Mutations in an antibody Fv modelled against a bacterial cinnamoyl ester hydrolase

The starting design is an antibody Fv that sits across a helical stretch of its target, a bacterial cinnamoyl ester hydrolase, and reaches onto the neighbouring strands. The structures and outcomes here all come from a structural model, so the effects are plausible predictions that no experiment has checked.

Target sequence: MPDDVYAACCPCRDMLDLLANKWSALALGALEDGPRRFGSLRTRLEGISPKVLTVTLRKLEEHGLVTREVFAEVPLRVEYELTPLGRDACAPLAHLRTWVESNIHRFPAAA

Starting design: VH: EVQLVESGGGLVQPGGSLRLSCAASGYDFIYNSINWVRQAPGKGLEWMGWIRTYSGNTIYADSVKGRFTFSLDTSKSTAYLQMNSLRAEDTAVYYCARESGGSGLDYWGQGTLVTVSS VL: DIQMTQSPSSLSASVGDRVTITCKASQNVRSWLAWYQQKPGKAPKALIYSASTLQSGVPYRFSGSGSGTDFTLTISSLQPEDFATYYCQQYRSNRYTFGQGTKVEIK

The predicted pose of the binder on its target:
């Protein structure tokens, strides 16, 4: 099938759901500078629970946007890193983030 | 059609400075990174670093870190390479190349020659 | 940094020959390996990305294979326009590296 996000059967919708998720988008952005440990990501993503971060990173890894690497050290060092595809996805997400930040004053307050 | 055009190369004395331009067209400049790659006469390709056009974030190869600076003018879809404290070993053809994530350096400019000599 | 080593440094071949060039990484680069072609006096041209995927417009006589640390570029039947220098490049890390190049010359 052609890539048409408006078609109900389009697999693009699953990717859009992933990338439009707040924590997915922020996690990708936080990794743009290089690999990070779980704790560093959690500190950078203020307000995220460990459970939500774990699920977020697992989904990003499963979809080829992030890799997880374990270094045989004591204690074990685990780092997360963007794949080249994950690096590419950062650009449209940064544009969305910047647009929201620049225009937040134009949104009505919650009733 | 995607095009990258380098300019600003020339002859410069050791210790001098030079600014190269990389003008991009045929795509939305802010969605891809620009990489700088140089090639000394008769030698292979040397990666010098990249700049993310959407953020201005940079990484530099160790050989040029501290002496070279990447920058952007997004309104002109142009990346710049400021080279300072030039040395004879910086003599090379300088290329800019577009990076498409997952696809490597898919489009290259024609290159601009920088010659550093007394 | 991840070192990329190409073999051979140069080779001589005739039109119609099958040519194989190898590229070895000092660390695992998974499949994030590209190949470029450069003719004298010209800019590099992208041939292959993701180890085995042809860039648009690249003739099917070019193919790539490998993963991890060992990669191969193959030209199944060398044509006159294929005499050039070929480079591999890893883009797994944020600090990219090229192989030293392999020159393919007329025998």
């Amino acid at each position: 099938m052609p890539d048409d996000v408006y078609a109900a059967c389009c697999p693009c919708r699953d990717m859009l759901d992933l990338l439009a998720n707040k924590w997915s988008a922020l996690a990708l952005g936080a990794l743009e500078d290089g690999p990070r440990r779980f704790g560093s990501l959690r500190t950078r993503l203020e307000g995220i629970s460990p459970k939500v971060l774990t699920v977020t990173l697992r989904k990003l890894e499963e979809h080829g946007l992030v890799t997880r690497e374990v270094f045989a050290e004591v204690p074990l060092r685990v780092e997360y890193e963007l794949t080249p595809l994950g690096r590419d996805a950062c650009a449209p997400l940064a544009h969305l983030r910047t647009w929201v930040e620049s225009n937040i004053h134009r949104f009505p307050a919650a009733a | 059609e995607v095009q990258l055009v380098e300019s600003g190369g020339g002859l410069v004395q050791p210790g001098g400075s030079l600014r190269l331009s990389c003008a991009a067209s045929g795509y939305d400049f802010i969605y891809n990174s620009i990489n700088w790659v140089r090639q000394a006469p008769g030698k292979g390709l040397e990666w010098m670093g990249w700049i993310r056009t959407y953020s201005g974030n940079t990484i530099y190869a160790d050989s040029v870190k501290g002496r070279f600076t990447f920058s952007l003018d997004t309104s002109k879809s142009t990346a710049y390479l400021q080279m300072n404290s030039l040395r004879a070993e910086d003599t090379a053809v300088y290329y800019c190349a577009r990076e498409s994530g997952g696809s490597g350096l898919d489009y290259w400019g024609q290159g601009t020659l920088v010659t550093v000599s007394s | 940094d991840i070192q990329m080593t190409q073999s051979p440094s140069s080779l001589s071949a005739s039109v119609g020959d099958r040519v194989t060039i190898t590229c070895k990484a000092s660390q695992n680069v998974r499949s994030w390996l590209a190949w470029y072609q450069q003719k004298p006096g010209k800019a590099p041209k992208a041939l292959i990305y993701s180890a085995s995927t042809l860039q648009s417009g690249v003739p099917y006589r070019f193919s790539g294979s490998g993963s991890g640390t060992d990669f191969t570029l193959t030209i199944s039947s060398l044509q006159p326009e294929d005499f050039a220098t070929y480079y591999c490049q890893q883009y797994r890390s944020n600090r990219y590296t090229f192989g030293q190049g392999t020159k393919v010359e007329i025998k």

Residues are numbered sequentially along each chain, not by an antibody numbering scheme. Heavy-chain Ile30, Tyr31 and Tyr54 lie against the target helix running through Cys90 to His95. Heavy-chain Tyr54 also hydrogen-bonds to target Glu32, the heavy-chain Gly101 backbone bonds to target Asp88, and heavy-chain Arg52 sits near the like-charged target Arg87. Light-chain Arg30 rests on target Thr67, and light-chain Trp32 on target Thr83 and Pro84. Light-chain Tyr91, Arg92 and Asn94 hydrogen-bond to target Arg87, while that Arg92 also forms a salt bridge with target Glu69.

Each mutant is made from the running best and compared with it.

1. Problem: What does light-chain Arg30→Lys, in CDR-L1, do to the complex? Solution: Predicted stability stays about the same. Arginine lies against Thr67 on a target strand, whereas lysine forms a salt bridge with target Glu69. Both side chains are long and positive, and one contact apparently substitutes for the other. The starting design remains the running best.

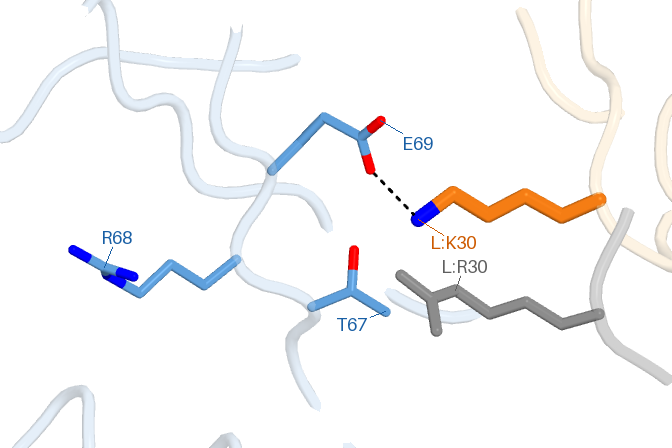
Light-chain Arg30→Lys, with the old side chain in gray, the new one in orange, and target Thr67, Arg68 and Glu69 in blue. These views use one predicted model apiece and draw its polar contacts as dashes; a bond that most other predictions lack is treated as absent in the text.

2. Problem: How does light-chain Ser93→Gln, in CDR-L3, fare? Solution: It is predicted to stabilize the complex. Glutamine is longer and offers an amide for hydrogen bonding, yet like serine it only grazes target Arg87, so the contacts do not explain the gain. This mutant becomes the running best.

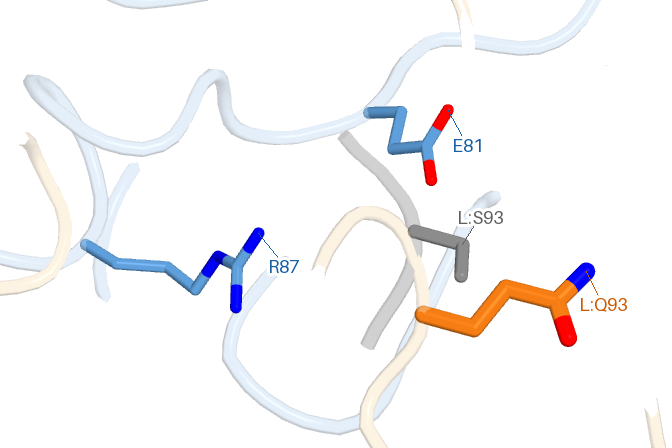
Light-chain Ser93→Gln with target Glu81 and Arg87.

3. Problem: What follows from heavy-chain Arg52→Gly, in CDR-H2? Solution: The mutation is predicted to destabilize the complex greatly, and no reliable pose emerges. Arginine makes only marginal contact with target Arg87, which cannot account for such a loss. It may support the surrounding binder loops, or glycine may leave CDR-H2 too flexible. Arginine stays.

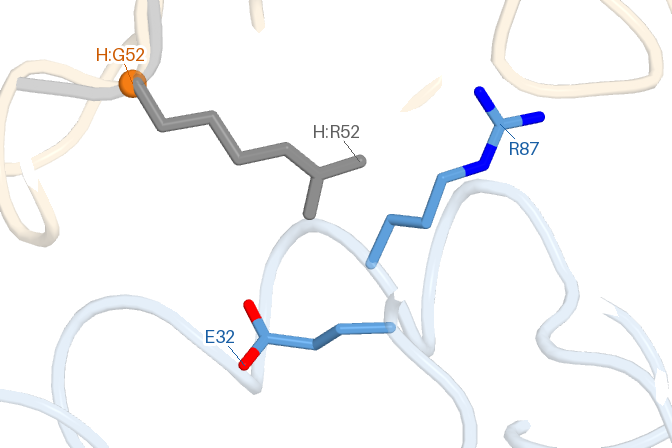
Heavy-chain Arg52→Gly, with the mutant laid onto the earlier design's pose, beside target Glu32 and Arg87.

4. Problem: What is the effect of heavy-chain Tyr31→Leu, in CDR-H1? Solution: The model predicts a destabilized complex. The tyrosine ring covers target Ala91, Pro92 and His95, while leucine hardly reaches Ala91. The backbone hydrogen bond from heavy-chain Ile30 to target His95 also disappears. This patch of helix seems to need a broad ring rather than just a hydrophobic group, and tyrosine is retained.

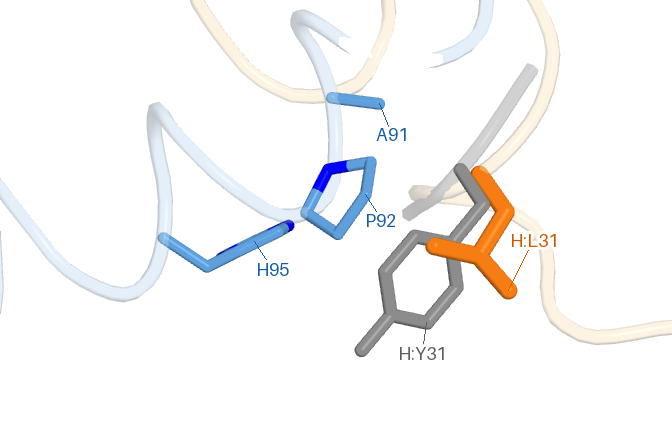
Heavy-chain Tyr31→Leu with target Ala91, Pro92 and His95.

5. Problem: One position earlier, what does heavy-chain Ile30→Leu do? Solution: Little changes in predicted stability. Both isomers lie against target His95 and hydrogen-bond to it through the backbone, so the branching of the side chain appears unimportant. Heavy-chain Ser100 loses a hydrogen bond to target Asp88 at no evident cost. The running best is unchanged.

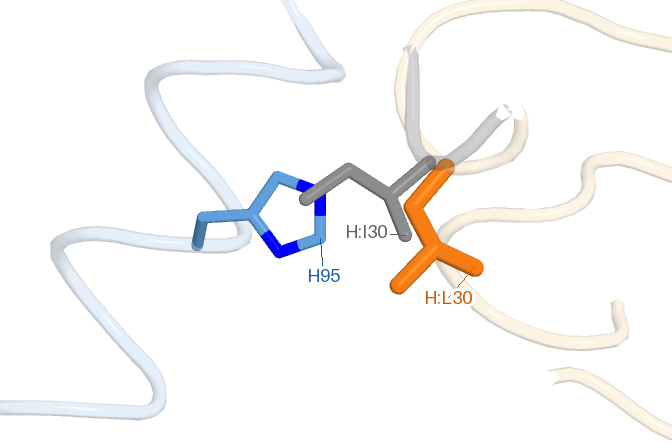
Heavy-chain Ile30→Leu with target His95.

6. Problem: How does the complex respond to light-chain Trp32→Glu, in CDR-L1? Solution: Severe destabilization is predicted, and the mutant cannot be placed with confidence. Tryptophan spreads over target Thr67, Thr83 and Pro84, where the strands meet a helix. Glutamate probably fails to replace that wide, largely nonpolar surface, and it brings a charge that is costly to bury. The mutation is dropped.

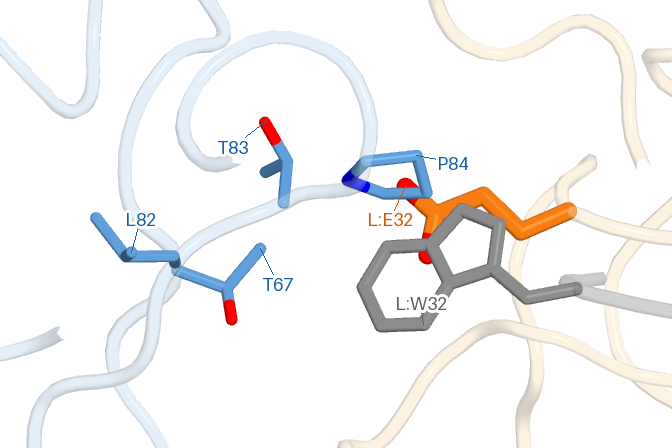
Light-chain Trp32→Glu with target Thr67, Leu82, Thr83 and Pro84.

7. Problem: What comes of heavy-chain Ser100→Arg, in CDR-H3? Solution: The complex is predicted to be about as stable as before. Serine hydrogen-bonds to target Asp88; arginine, despite its complementary charge, only brushes it. The backbones of heavy-chain Gly101 and Gly102 lose their bonds to that aspartate too, suggesting that these bonds are not individually decisive. Serine remains.

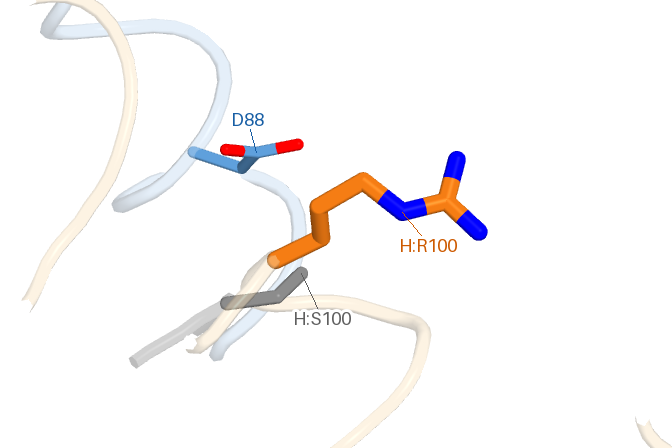
Heavy-chain Ser100→Arg with target Asp88.

8. Problem: In the same loop, how does heavy-chain Gly102→Asp compare? Solution: It is predicted neither to stabilize nor to destabilize the complex appreciably. The hydrogen bond to target Asp88 comes from the backbone and survives the mutation. An added negative charge might repel that aspartate, but the side chain presumably avoids it. The running best keeps glycine.

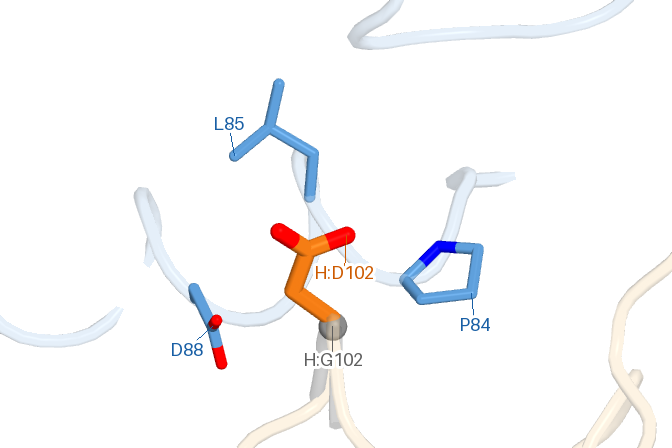
Heavy-chain Gly102→Asp with target Pro84, Leu85 and Asp88.

9. Problem: What happens with heavy-chain Tyr31→Asp? Solution: This is predicted to destabilize the complex strongly, leaving no dependable pose. Aspartate is short and charged, a poor match for the surface of target Ala91, Pro92 and His95 that tyrosine covers. Leucine at least preserves nonpolar character, which may be why it costs less. Tyrosine stays.

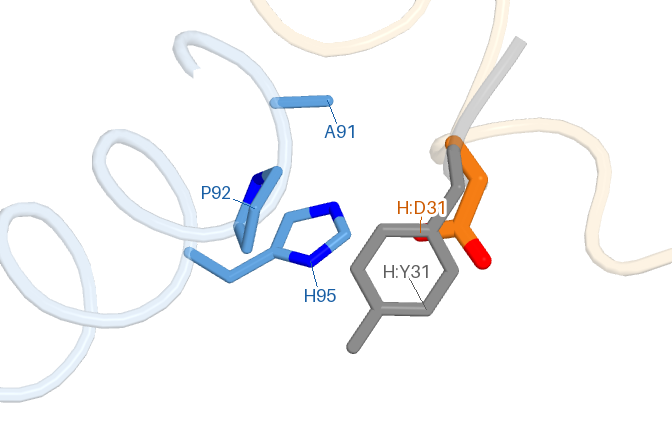
Heavy-chain Tyr31→Asp with target Ala91, Pro92 and His95.

10. Problem: What does heavy-chain Gly101→Leu, in CDR-H3, bring? Solution: The prediction is that it destabilizes the complex. The backbone still bonds to target Asp88, but neighbouring heavy-chain Ser100 no longer does. That bond is lost harmlessly in other mutants, so a likelier cause is that bulky leucine fits poorly in this loop while adding no packing. It is not carried forward.

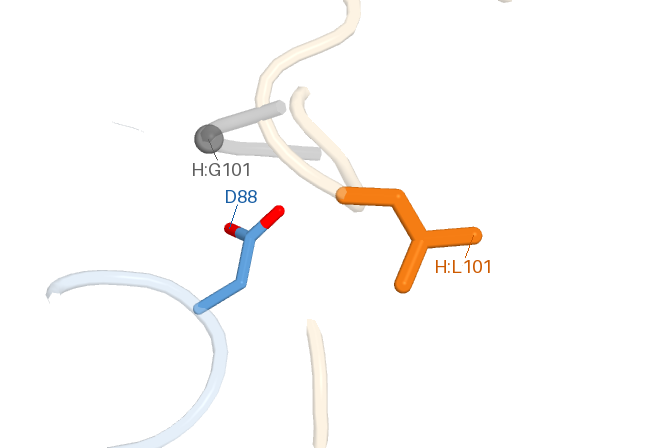
Heavy-chain Gly101→Leu, with the old binder laid onto the new pose, beside target Asp88.

11. Problem: How does light-chain Arg30→Ser turn out? Solution: A large loss of stability is predicted, and the model finds no convincing pose. Arginine reaches target Thr67 and lysine reaches target Glu69, but serine is short and uncharged. Length, positive charge or both therefore seem to matter beside these acidic strands. Arginine is kept.

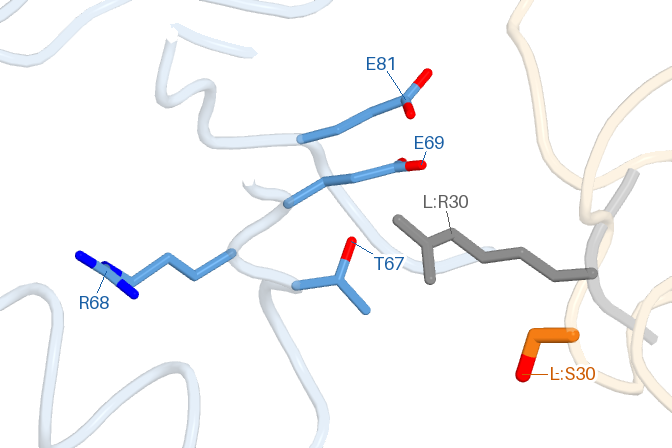
Light-chain Arg30→Ser with target Thr67, Arg68, Glu69 and Glu81.

12. Problem: What is the result of light-chain Tyr91→Gln, in CDR-L3? Solution: The mutation is predicted to stabilize the complex. Glutamine keeps the backbone bond to target Arg87 but gives up the ring's contact with target Pro84. Heavy-chain Ser55 and Asn57 replace Tyr54 as hydrogen-bond partners of target Glu32, and light-chain Arg30 gains a bond to target Thr67. Meanwhile, bonds from heavy-chain Ser100 to target Asp88 and from the light-chain Arg92 backbone to target Arg87 are lost. The slimmer side chain may let the whole Fv settle differently. This is the new running best.

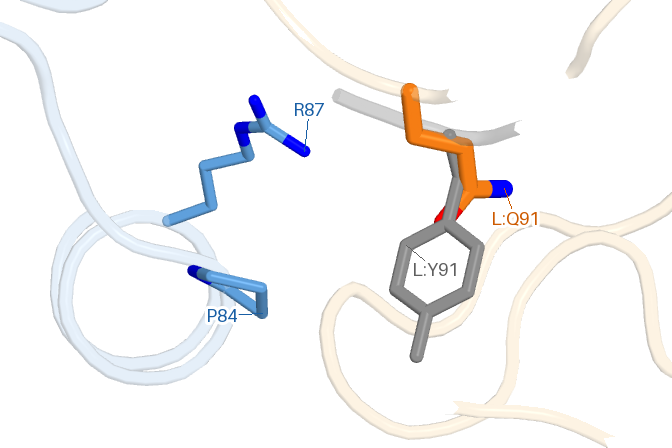
Light-chain Tyr91→Gln with target Pro84 and Arg87.

13. Problem: What does light-chain Trp32→Asn do? Solution: It is predicted to destabilize the complex sharply, with no trustworthy pose. Tryptophan now covers target Glu81 as well as Thr67, Thr83 and Pro84. Because neutral asparagine fares badly just as glutamate does, losing the large ring is a better explanation than adding charge. The running best stands.

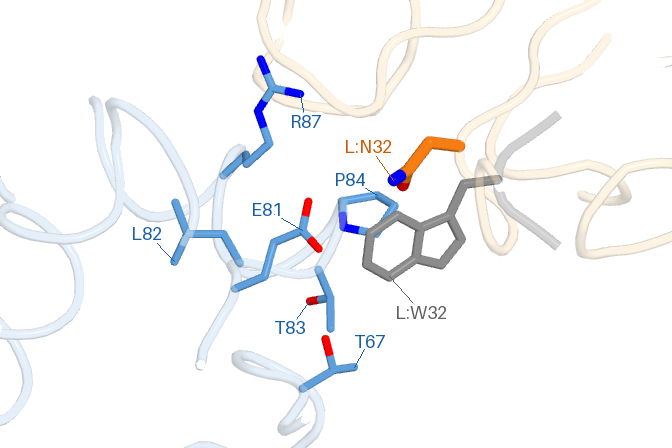
Light-chain Trp32→Asn with target Thr67, Glu81, Leu82, Thr83, Pro84 and Arg87.

14. Problem: How does heavy-chain Ile30→Gly affect the complex? Solution: Stabilization is predicted. The side-chain packing against target His95 goes, while the backbone hydrogen bond remains. Isoleucine, leucine and glycine all make that bond, so the packing appears dispensable. Glycine may let the loop adopt a more comfortable shape, though the contacts do not show why it helps. The mutant becomes the running best.

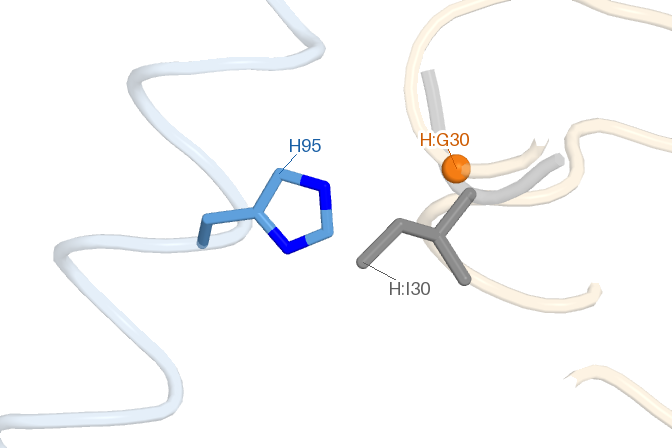
Heavy-chain Ile30→Gly with target His95.

15. Problem: What changes with heavy-chain Gly101→Ser? Solution: Predicted stability is essentially level. The backbone bond to target Asp88 fades to a glancing contact, while heavy-chain Asn57 gains packing against target Glu32. Taken with the leucine mutant, this suggests that the position accepts a small side chain more readily than a bulky one. Glycine is retained.

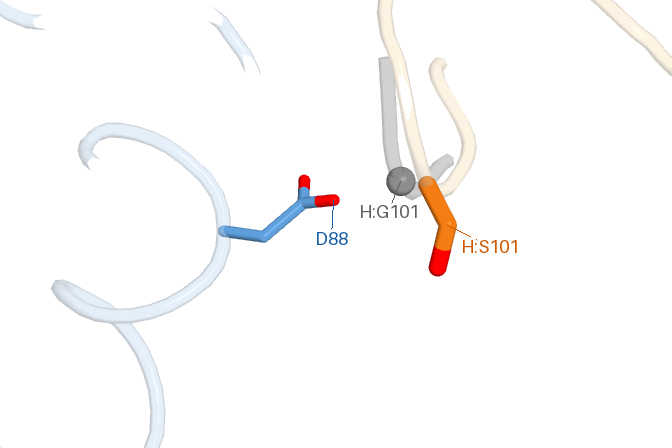
Heavy-chain Gly101→Ser with target Asp88.

16. Problem: How does light-chain Trp32→Val perform? Solution: The model predicts that it greatly destabilizes the complex. Valine holds on to target Pro84 but leaves Thr67, Glu81 and Thr83 uncovered. The light-chain Gln93 backbone loses a bond it has acquired to target Glu81, and target Glu32 switches from heavy-chain Ser55 and Asn57 back to Tyr54. Hydrophobicity without tryptophan's breadth appears insufficient, and tryptophan stays.

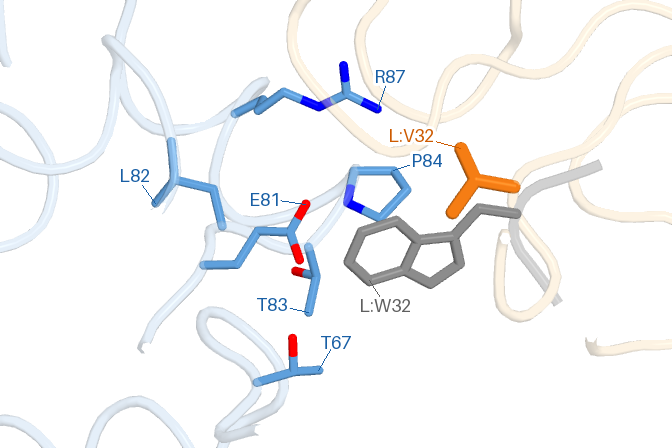
Light-chain Trp32→Val with target Thr67, Glu81, Leu82, Thr83, Pro84 and Arg87.

17. Problem: What is the effect of light-chain Tyr96→Asn, in CDR-L3? Solution: No clear change in stability is predicted. Tyrosine only skims target Arg87, and asparagine makes no lasting target contact. Heavy-chain Tyr54 packs against and bonds to target Glu32, replacing the bonds from heavy-chain Ser55 and Asn57, so the two arrangements seem comparable. The running best is unchanged.

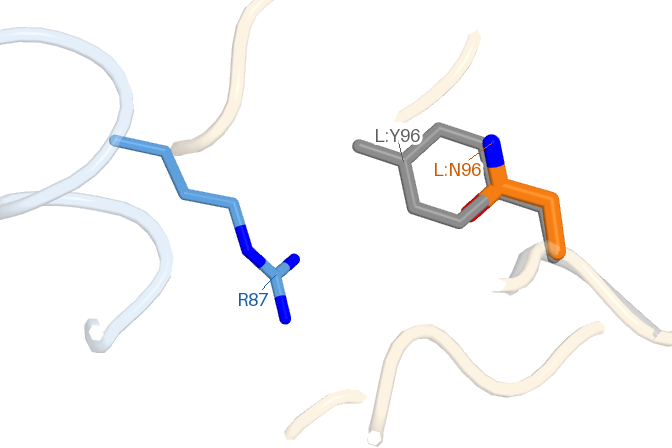
Light-chain Tyr96→Asn with target Arg87.

18. Problem: What does heavy-chain Ser100→Asn do? Solution: The mutation is predicted to leave stability much as it is. Serine by now has only a faint contact with target Asp88, and asparagine does no more. As with arginine, a longer polar side chain seems to find nothing useful here. Serine stays.

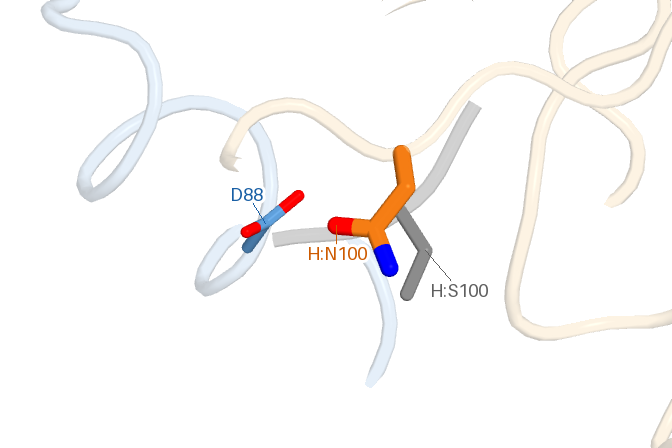
Heavy-chain Ser100→Asn with target Asp88.

The best design overall is mutant 14, carrying light-chain Ser93→Gln/Tyr91→Gln and heavy-chain Ile30→Gly. Together these mutations are predicted to stabilize the complex substantially relative to the start, although the modelled interface is only moderately confident.

Final design: VH: EVQLVESGGGLVQPGGSLRLSCAASGYDFGYNSINWVRQAPGKGLEWMGWIRTYSGNTIYADSVKGRFTFSLDTSKSTAYLQMNSLRAEDTAVYYCARESGGSGLDYWGQGTLVTVSS VL: DIQMTQSPSSLSASVGDRVTITCKASQNVRSWLAWYQQKPGKAPKALIYSASTLQSGVPYRFSGSGSGTDFTLTISSLQPEDFATYYCQQQRQNRYTFGQGTKVEIK

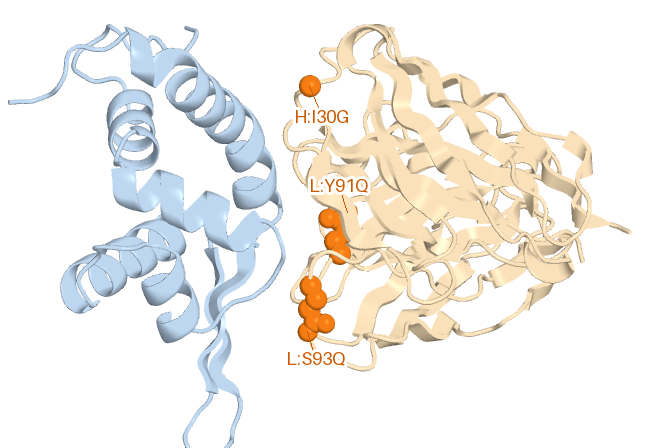
The whole final complex, with the target in pale blue, the binder in pale orange and the side chains that differ from the start as orange spheres.

Against this target, the predictions favor broad aromatic side chains at two sites: light-chain Trp32 over target Thr67, Glu81, Thr83 and Pro84, and heavy-chain Tyr31 over target Ala91, Pro92 and His95. Heavy-chain Tyr54 covers the same helix but is not tested by mutation. Beside the acidic strands, the predictions favor a long, positive residue at light-chain 30, while the untested light-chain Arg92 forms salt bridges with target Glu69 and Glu81. Heavy-chain Arg52 is also preferred to glycine, for reasons its contacts do not reveal.

Where the backbone does the hydrogen bonding, the model favors glycine at heavy-chain 30, facing target His95, and glutamine at light-chain 91 and 93, facing target Arg87 and Glu81. Near target Asp88, heavy-chain 100 and 102 tolerate the polar or charged replacements tried, but 101 is best kept small. The changes to avoid, by these predictions, are smaller replacements for light-chain Trp32 or heavy-chain Tyr31, a short neutral residue at light-chain 30, glycine at heavy-chain 52 and hydrophobic bulk at heavy-chain 101.